# Binder variants against a Lactobacillales beta-lactamase-related protein

The starting design is a helical minibinder of 64 residues, and its target is a beta-lactamase-related domain-containing protein from Lactobacillales. All structures and binding outcomes here are computed, and none is measured.

Target sequence: MYLSSKAEVIIKKIIGLYPESTLSIGTFYQEKLSWRVYGKNCRLNKEKLQNYEIGSLTKVFTAFYFIELFKEKVVTSQTKINEVVSDLPTKNYPTIGELLTHQSGYGYLIPLKLSDLIGIIKHKGICRYNPYESNMCADNVRKILIEKKIPTHRRRVYSNFGYAVLGLILSELEAKNYEECINAFSKKKLGLNHTNFGNTDLLPGYFRNKNYGNWQWLDCENNLGKATGGLRSNVVDMLKFSSKILAESTFLKQTESFSLMGMFKSRDGIWMKIGQTGTQLSVMMIDIENSSSAVVLVNCLNKYSVSLARELLLRAFEE

Starting design: VSFEEFKELVKDLEPGSRKQIIALYIYNNPDLTQEQVQELKDIANADGDPEELREWLNRFRQGI

The predicted pose of the binder on its target:
């Protein structure tokens, strides 16, 4: 992996400002994975990588599962929620495509109850307290789908609830809970051995140099909040994942389906997703034209990681 | 929880926590009027660093 002087300055800034944090960076180019780990103001030589909370990069895994289902003709992007989820009213529900692209008309979260607000206040914010911990278990998601009015105008609004509904759809199609579906997909289909919902080798998160531990996810029968941001992974697994997305780029380009991957296209034509939990930050960038990717994982919130990922991506094909 | 109840709930919180919860509420309630959004921003920025509110709003807009 080639590090420009600009990338080195950014790395030094992150590890200098956040000395308790660990930073994992990596690139993929021409079938080659390259990565480095930093912490305690220096480069670390680690044989065993540690896991991060990857937050909303989880949505890209959920979306990629649906891309495989589209290729297998199990469902289409035009399939409606009530064509898969049983015992729903006959209403004009959003399609899978509308859910994937944040055009469902559902809000960012489900409506917050007073008990949710008290929880956030008790924990003095969301750094320690996961506001999604338990409010999107499958029974509650079903209840909301039955009771909630169908949106008449489906503007683009980033929706965690929308991806919880995608998790429900996946569970119905596979007759398994969402976590089981993604664990099997990650391991068997994608060859990822360190991408799961567990706490093995999981780094705690830091905010303003204070340790806040990790967001918890309630172990209910089917916690669909996990579909929105529940995964934990390492830099090598994330680079392997990005290489699998690049392997699908011909199909995704020809079918104009990159918008269905839960990623966003920047002005310079790079596909990207940022993930945030209460304290941790993840960035994945994909350059289709150069068949390259960059990943940055860090267990603190900071404003430098997106710029770092972009600098890594620009130099990925230079080795 | 009504808009008026929410305002009363958050007004006396520690400034950093208040900014976080107000930013989350604004983003989770897209039907708020411009006046309602401005009222919440004024409450959030009654004290503390107003840049903190902008940072949280930007983080939620980019997705968690």
């Amino acid at each position: 992996m080639y590090l420009s002087s600009k990338a080195e300055v950014i790395i030094k800034k992150i590890i200098g400002l956040y000395p308790e944090s660990t930073l994992s960076i990596g690139t993929f180019y021409q079938e080659k994975l390259s990565w480095r780990v930093y912490g305690k103001n220096c480069r670390l030589n680690k044989e065993k990588l540690q896991n991060y909370e990857i937050g909303s990069l989880t949505k890209v895994f959920t979306a990629f599962y649906f891309i495989e289902l589209f290729k297998e003709k199990v469902v289409t992007s035009q399939t409606k929620i009530n064509e898969v989820v049983s015992d729903l009213p006959t209403k004009n529900y959003p399609t899978i495509g509308e859910l994937l692209t944040h055009q469902s008309g559902y809000g960012y979260l489900i409506p917050l109850k007073l008990s949710d607000l008290i929880g956030i206040i008790k924990h003095k914010g969301i750094c320690r307290y996961n506001p999604y911990e338990s409010n999107m278990c499958a029974d509650n998601v079903r209840k909301i789908l039955i009771e909630k009015k169908i949106p008449t105008h489906r503007r683009r609004v980033y929706s965690n609830f929308g991806y919880a509904v995608l998790g429900l759809i996946l569970s119905e199609l596979e007759a398994k809970n969402y976590e089981e579906c993604i664990n099997a997909f990650s391991k068997k289909k994608l060859g990822l051995n360190h991408t799961n919902f567990g706490n093995t080798d999981l780094l705690p998160g830091y905010f303003r140099n204070k340790n806040y531990g990790n967001w918890q996810w309630l172990d209910c029968e089917n916690n669909l909040g996990k579909a929105t941001g529940g995964l934990r992974s390492n830099v090598v697994d994330m680079l392997k994942f990005s290489s699998k997305i690049l392997a699908e780029s011909t199909f995704l380009k020809q079918t104009e389906s990159f918008s269905l991957m839960g990623m966003f296209k920047s002005r310079d034509g790079i596909w990207m997703k940022i993930g945030q939990t209460g304290t941790q930050l993840s960035v994945m960038m994909i350059d289709i034209e150069n068949s390259s990717s960059a990943v940055v994982l860090v267990n603190c919130l900071n404003k430098y990681s997106v710029s770092l990922a972009r600098e890594l991506l620009l130099r990925a094909f230079e080795e | 929880v009504s808009f008026e109840e929410f305002k009363e709930l958050v007004k006396d919180l520690e400034p950093g926590s208040r900014k976080q919860i107000i930013a989350l509420y604004i983003y989770n309630n897209p039907d708020l009027t411009q006046e309602q959004v401005q009222e919440l921003k004024d409450i959030a920025n009654a004290d503390g660093d107003p840049e903190e509110l902008r940072e949280w709003l930007n983080r939620f807009r980019q997705g968690i």

Residues are the binder's unless marked as the target's. Val1, Phe6, Leu9, Leu13 and Ile21 cover a hydrophobic helical patch formed by target Leu114, Leu117, Ile120 and Ile121. Helix 2 follows the flanking loops, where Ser17, Gln20 and Asn28 hydrogen bond to the target backbone. On helix 4, Glu52 pairs with target Arg208, while Trp56 and Phe60 meet target Ile126. The C-terminal tail reaches target Ser56.

## 1. Serine 17 to valine, tyrosine 27 to isoleucine

Both positions lie on helix 2. Ser17 touches target Lys124 and hydrogen bonds to its backbone, while Tyr27 rests against target Tyr108. After these replacements, the binder is predicted to bind much more tightly.

Val17 gives up the hydrogen bond but contacts target Lys124 and Gly125, and Ile27 stays against target Tyr108. Backbone hydrogen bonds also rearrange near the C-terminus. Valine may fit the loop more snugly, though the two contributions cannot be separated. This candidate becomes the current lead.

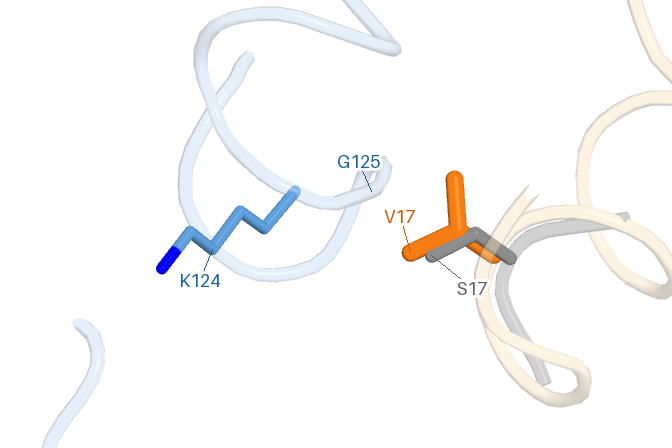
Serine 17 to valine beside target Lys124 and Gly125, with the old side chain gray, the new one orange and target residues blue. Throughout, dashed lines are the polar contacts of just the one model drawn; the discussion ignores those that don't recur across predictions.

## 2. Valine 1 to phenylalanine, asparagine 28 to aspartate

The N-terminal Val1 touches target Leu114 and Leu117. Asn28, on helix 2, hydrogen bonds to the backbone of target Leu109 and Ile110. The computed verdict on this variant is strongly detrimental.

Phe1 reaches additionally to target Leu112 and Lys113, while Asp28 loses the bond to target Ile110. Aspartate lacks asparagine's amide donor and adds a charge that is costly to bury, a plausible cause, although the bulky Phe1 could also contribute. Neither replacement is kept.

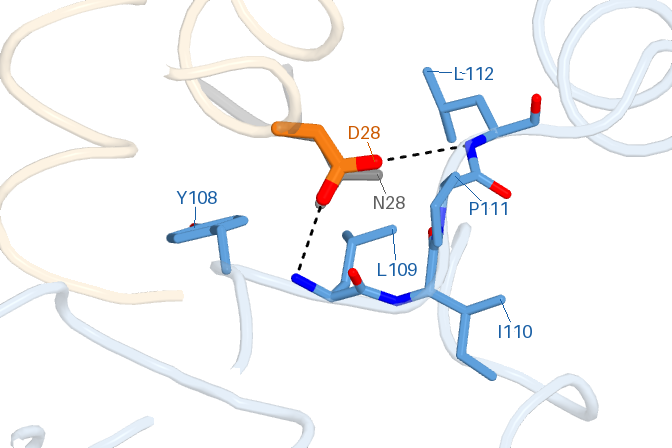
Asparagine 28 to aspartate, with target Tyr108 through Leu112.

## 3. Isoleucine 27 to valine

Ile27 leans on target Tyr108. The entry for this replacement is essentially no predicted change from the current lead.

Val27 keeps that contact, and Leu24 now touches the same ring. Isoleucine's extra carbon seems to add little. The lead retains Ile27.

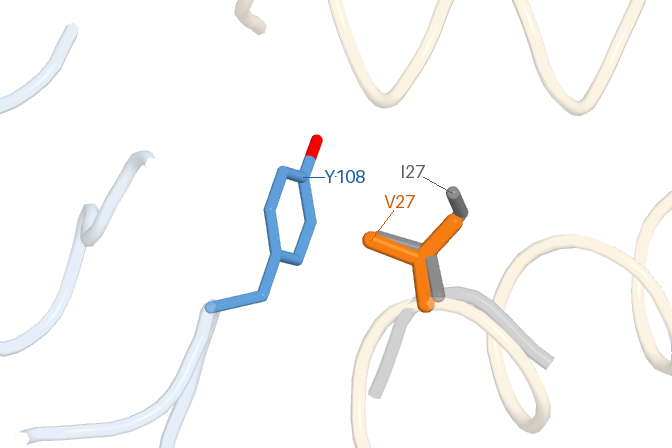
Isoleucine 27 to valine beside target Tyr108.

## 4. Leucine 9 to tyrosine

In the current lead, Leu9 on helix 1 sits against target Leu117 and Ile121. With tyrosine there, the binder is expected to bind far more loosely.

Tyr9 leaves both partners and touches target Leu114 instead. Its long, rigid side chain with a polar tip probably cannot occupy leucine's hydrophobic niche. Leu9 stays.

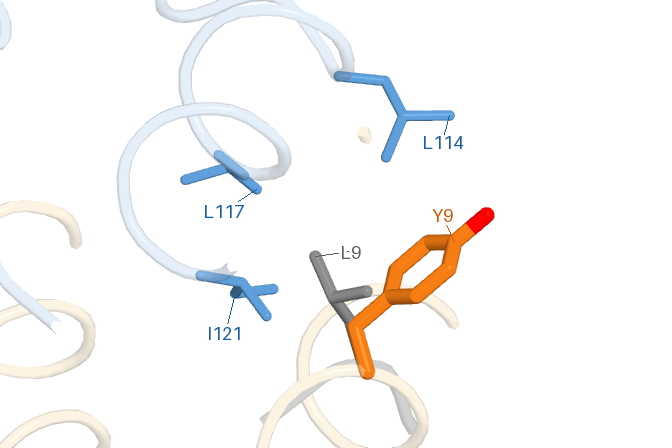
Leucine 9 to tyrosine, with target Leu114, Leu117 and Ile121.

## 5. Leucine 24 to serine, glutamate 52 to aspartate

Leu24 on helix 2 contacts target Leu112 and Pro131, and Glu52 forms the salt bridge to target Arg208. The predicted verdict on the pair is severely detrimental.

The binder cannot be placed reliably, so its new contacts are unknown. Serine may leave a hydrophobic gap, and the shorter aspartate may reach the arginine poorly. Either could matter, and both are dropped.

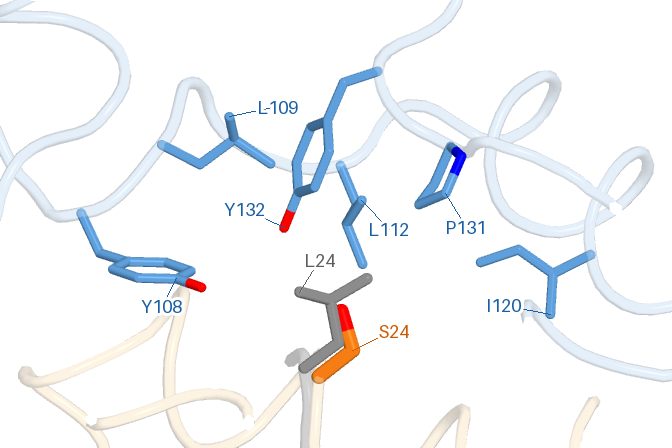
Leucine 24 to serine, with target residues including Leu112 and Pro131.

## 6. Tryptophan 56 to tyrosine

Trp56 on helix 4 lies among target Ile126, Cys127, Phe207 and Leu301. This candidate enters about level with the current lead in modelled binding.

Tyr56 makes no persistent contact, and the Glu52 salt bridge disappears, while Arg59 gains a hydrogen bond to the backbone of target Thr277. Such shifts may compensate, but the contacts do not really explain the tolerance. The lead keeps Trp56.

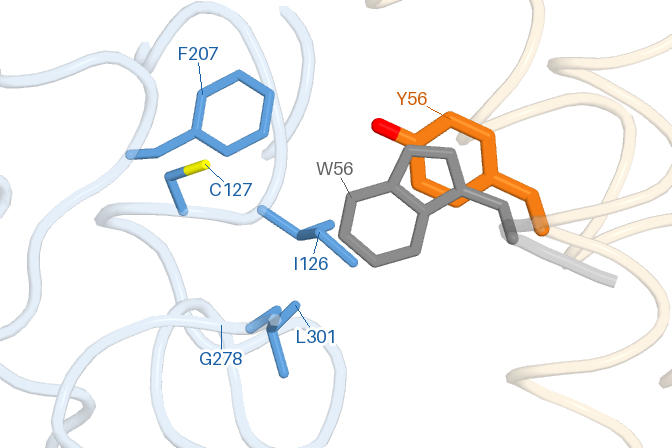
Tryptophan 56 to tyrosine, with target Ile126, Cys127, Phe207 and Leu301.

## 7. Leucine 24 to glutamate

Leu24, the neighbor of target Leu112 and Pro131, now changes alone. After the replacement, predicted binding is much weaker.

No trustworthy arrangement of the complex emerges. The loss traces to position 24, probably because a carboxylate is poorly accommodated among nonpolar side chains. The lead is unchanged.

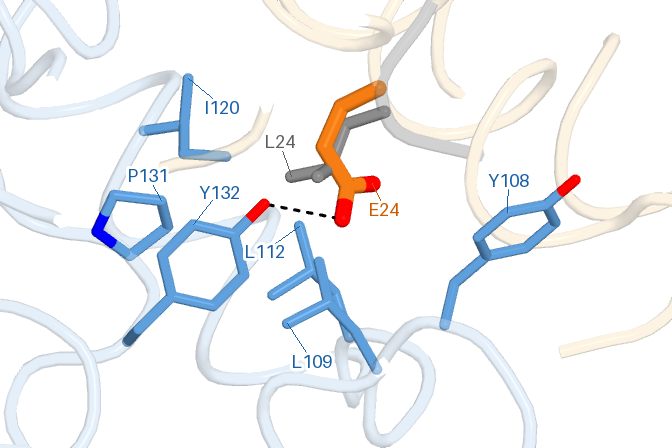
Leucine 24 to glutamate, with target residues including Leu112, Ile120 and Pro131.

## 8. Glycine 16 to leucine, isoleucine 64 to methionine

Gly16 on helix 2 has no lasting contact. The terminal Ile64 touches target Tyr132 and Trp215, and its backbone hydrogen bonds to target Ser56. The computed verdict is beneficial.

Leu16 reaches target Phe207. Met64 adds contacts with target Ile126, Gln276 and Thr277, and its backbone now bonds to target Tyr108 and Asn160, leaving target Ser56 to Gly63. Leucine offers nonpolar surface and favors a helix more than glycine does, while flexible methionine may fill its recess better. Either could account for the gain, and both pass into the new lead.

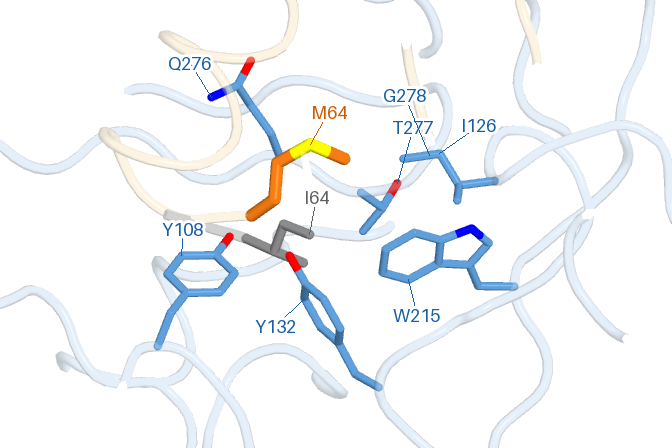
Isoleucine 64 to methionine among target Ile126, Tyr132, Trp215, Gln276 and Thr277.

## 9. Phenylalanine 6 to valine

Phe6 on helix 1 rests on target Leu117. The entry here is a predicted improvement on the current lead.

Val6 only grazes that leucine. However, Val1 gains a backbone-to-backbone hydrogen bond with target Leu112 and a contact with target Lys113, and Leu9 reaches target Leu114. Removing the ring may let its neighbors settle closer to the target. Val6 joins the lead.

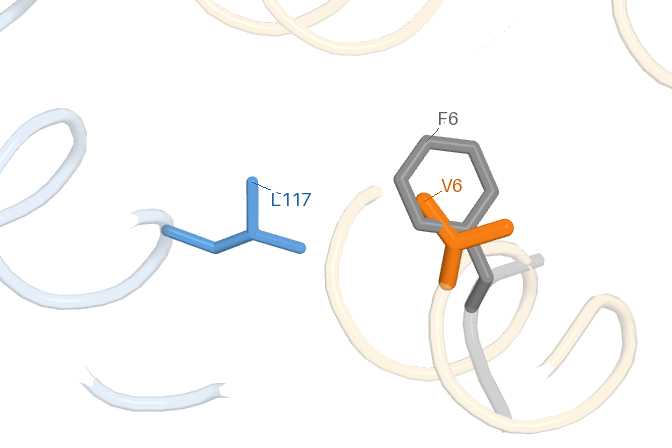
Phenylalanine 6 to valine beside target Leu117.

## 10. Isoleucine 27 to serine

Ile27 still lies against target Tyr108. After the change to serine, the binder is expected to bind about as before.

Ser27 scarcely reaches the ring, and a few contacts elsewhere lapse. Together with the valine result, this suggests that packing at position 27 contributes little. Ile27 remains in the lead.

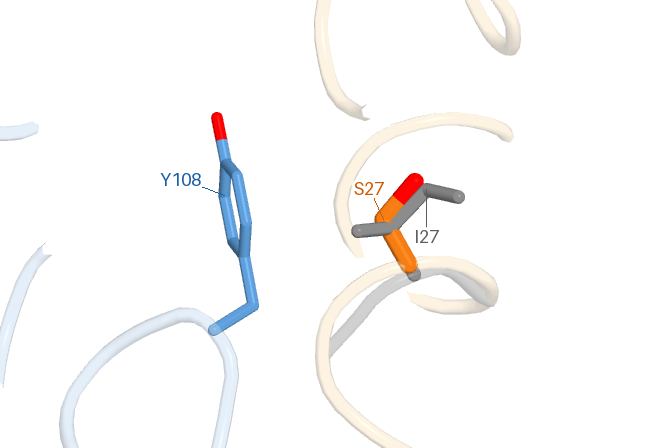
Isoleucine 27 to serine beside target Tyr108.

## 11. Valine 17 to serine, asparagine 28 to phenylalanine

Val17 contacts target Lys124 and Gly125, and Asn28 bonds to the backbone of target Leu109 and Ile110. The modelled verdict is strongly detrimental.

The binder's position becomes too uncertain to read contacts from. Phenylalanine adds bulk and cannot make asparagine's side-chain hydrogen bonds, while serine undoes part of the first candidate. Helix 2 may therefore be loosened at both ends, though the shares are unknown. Neither replacement is carried forward.

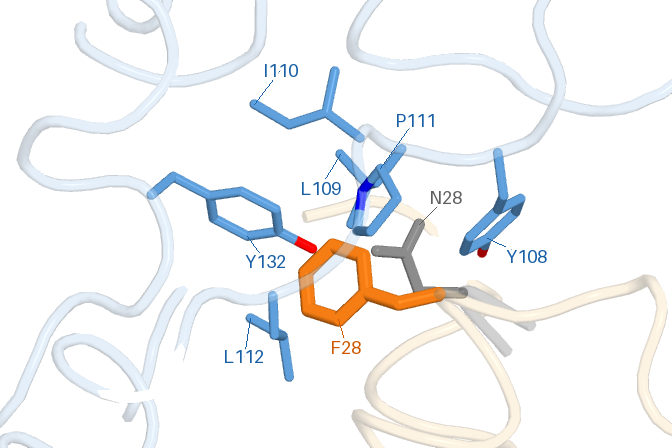
Asparagine 28 to phenylalanine, with target Tyr108 through Leu112 and Tyr132.

## 12. Leucine 24 to tyrosine

In the current lead, Leu24 touches target Tyr108, Leu112 and Pro131. This entry shows no appreciable change in predicted binding.

Tyr24 keeps the latter two partners and adds target Leu109, Leu117, Ile120 and Tyr132, but Asn28 loses its hydrogen bonds to the target backbone. Wider packing may offset the lost bonds. Unlike serine or glutamate, tyrosine preserves a large nonpolar surface here. The lead keeps Leu24.

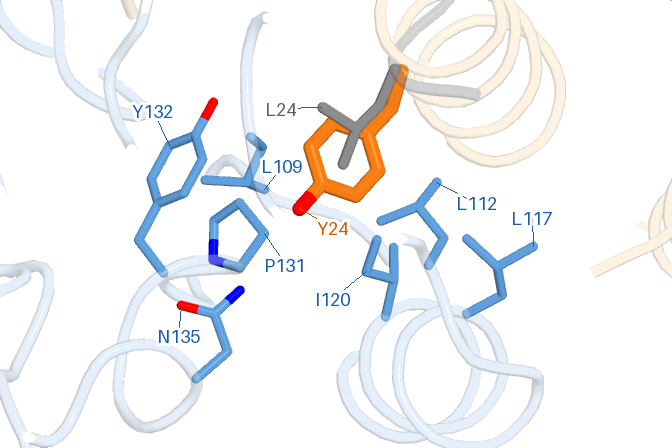
Leucine 24 to tyrosine among target Leu109, Leu112, Leu117, Ile120, Pro131 and Tyr132.

## 13. Asparagine 28 to tyrosine, methionine 64 to phenylalanine

Asn28 holds the backbone of target Leu109 and Ile110. Met64 touches target Ile126, Gln276 and Thr277, and its backbone bonds to target Tyr108, Tyr132 and Asn160. After both replacements, the binder is predicted to bind more loosely.

Tyr28 trades those backbone bonds for broader packing and a hydrogen bond to target Tyr132. Phe64 leaves target Ile126, its backbone bonds switching to target Ser56 and Lys59. Val1 also loses its bond to target Leu112, so one or both rings may shift how the binder sits. Both are set aside.

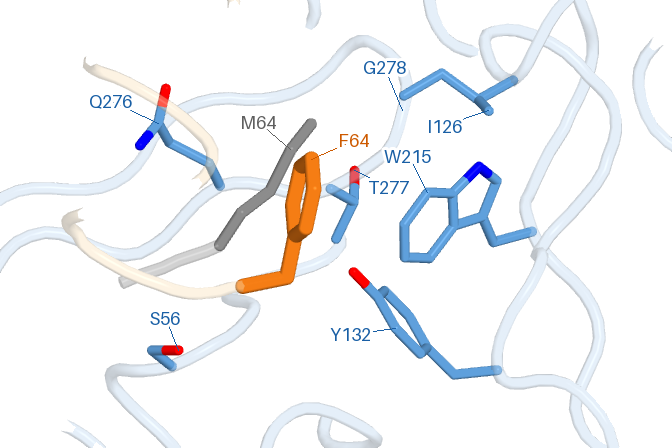
Methionine 64 to phenylalanine, with target residues including Ser56, Ile126, Tyr132 and Trp215.

## 14. Valine 1 to aspartate, isoleucine 21 to valine

Val1 bonds to target Leu112 through its backbone and touches target Lys113, Leu114 and Leu117. Ile21 on helix 2 meets target Leu117, Ile120 and Ile121. The computed verdict is detrimental.

Asp1 has no stable contact, and Val21 no longer reaches target Ile121. A charge beside the hydrophobic patch and a shorter side chain within it could each weaken coverage. The lead stands.

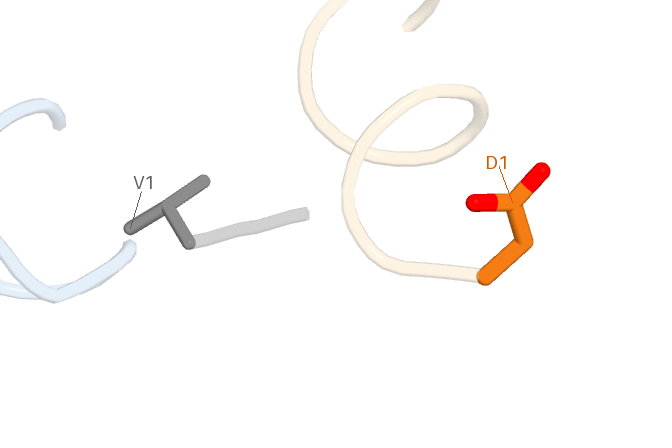
Valine 1 to aspartate, with the old binder laid onto the new pose and no target residue near enough to draw.

## The best design and what the target wants

Candidate 9 is the best overall, with a confidently modelled interface and far better predicted binding than the start. It carries Val6, Leu16, Val17, Ile27 and Met64.

Final design: VSFEEVKELVKDLEPLVRKQIIALYIINNPDLTQEQVQELKDIANADGDPEELREWLNRFRQGM

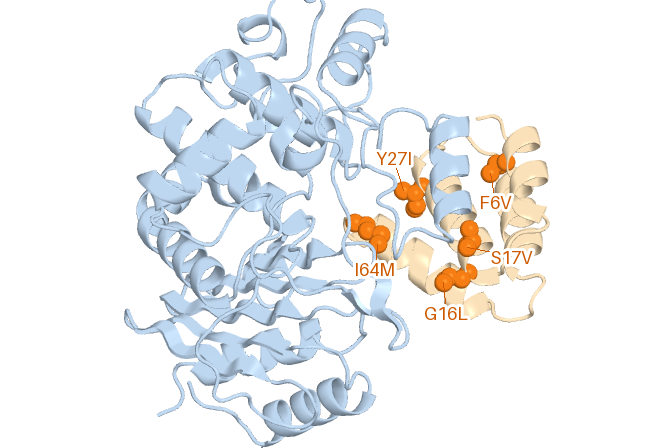
The final complex, with the target pale blue, the binder pale orange and side chains that differ from the start as orange spheres.

The predictions favor aliphatic side chains over the target's hydrophobic helix: Val1, Leu9 and Ile21, with valine preferred to phenylalanine at position 6. Along the target's loops, they favor leucine or tyrosine at position 24, together with Leu16, Val17, a neutral amide at 28 and a flexible methionine at 64. Support for positions 1, 16, 17, 21, 28 and 64 comes only from paired replacements and is less certain.

Position 27 accepts isoleucine, valine or serine, and position 56 accepts tyrosine despite tryptophan's broad contacts. The predictions argue most clearly against tyrosine at 9 and glutamate at 24. More tentatively, they disfavor serine at 24, aspartate or phenylalanine at 1, and aspartate or an aromatic ring at 28.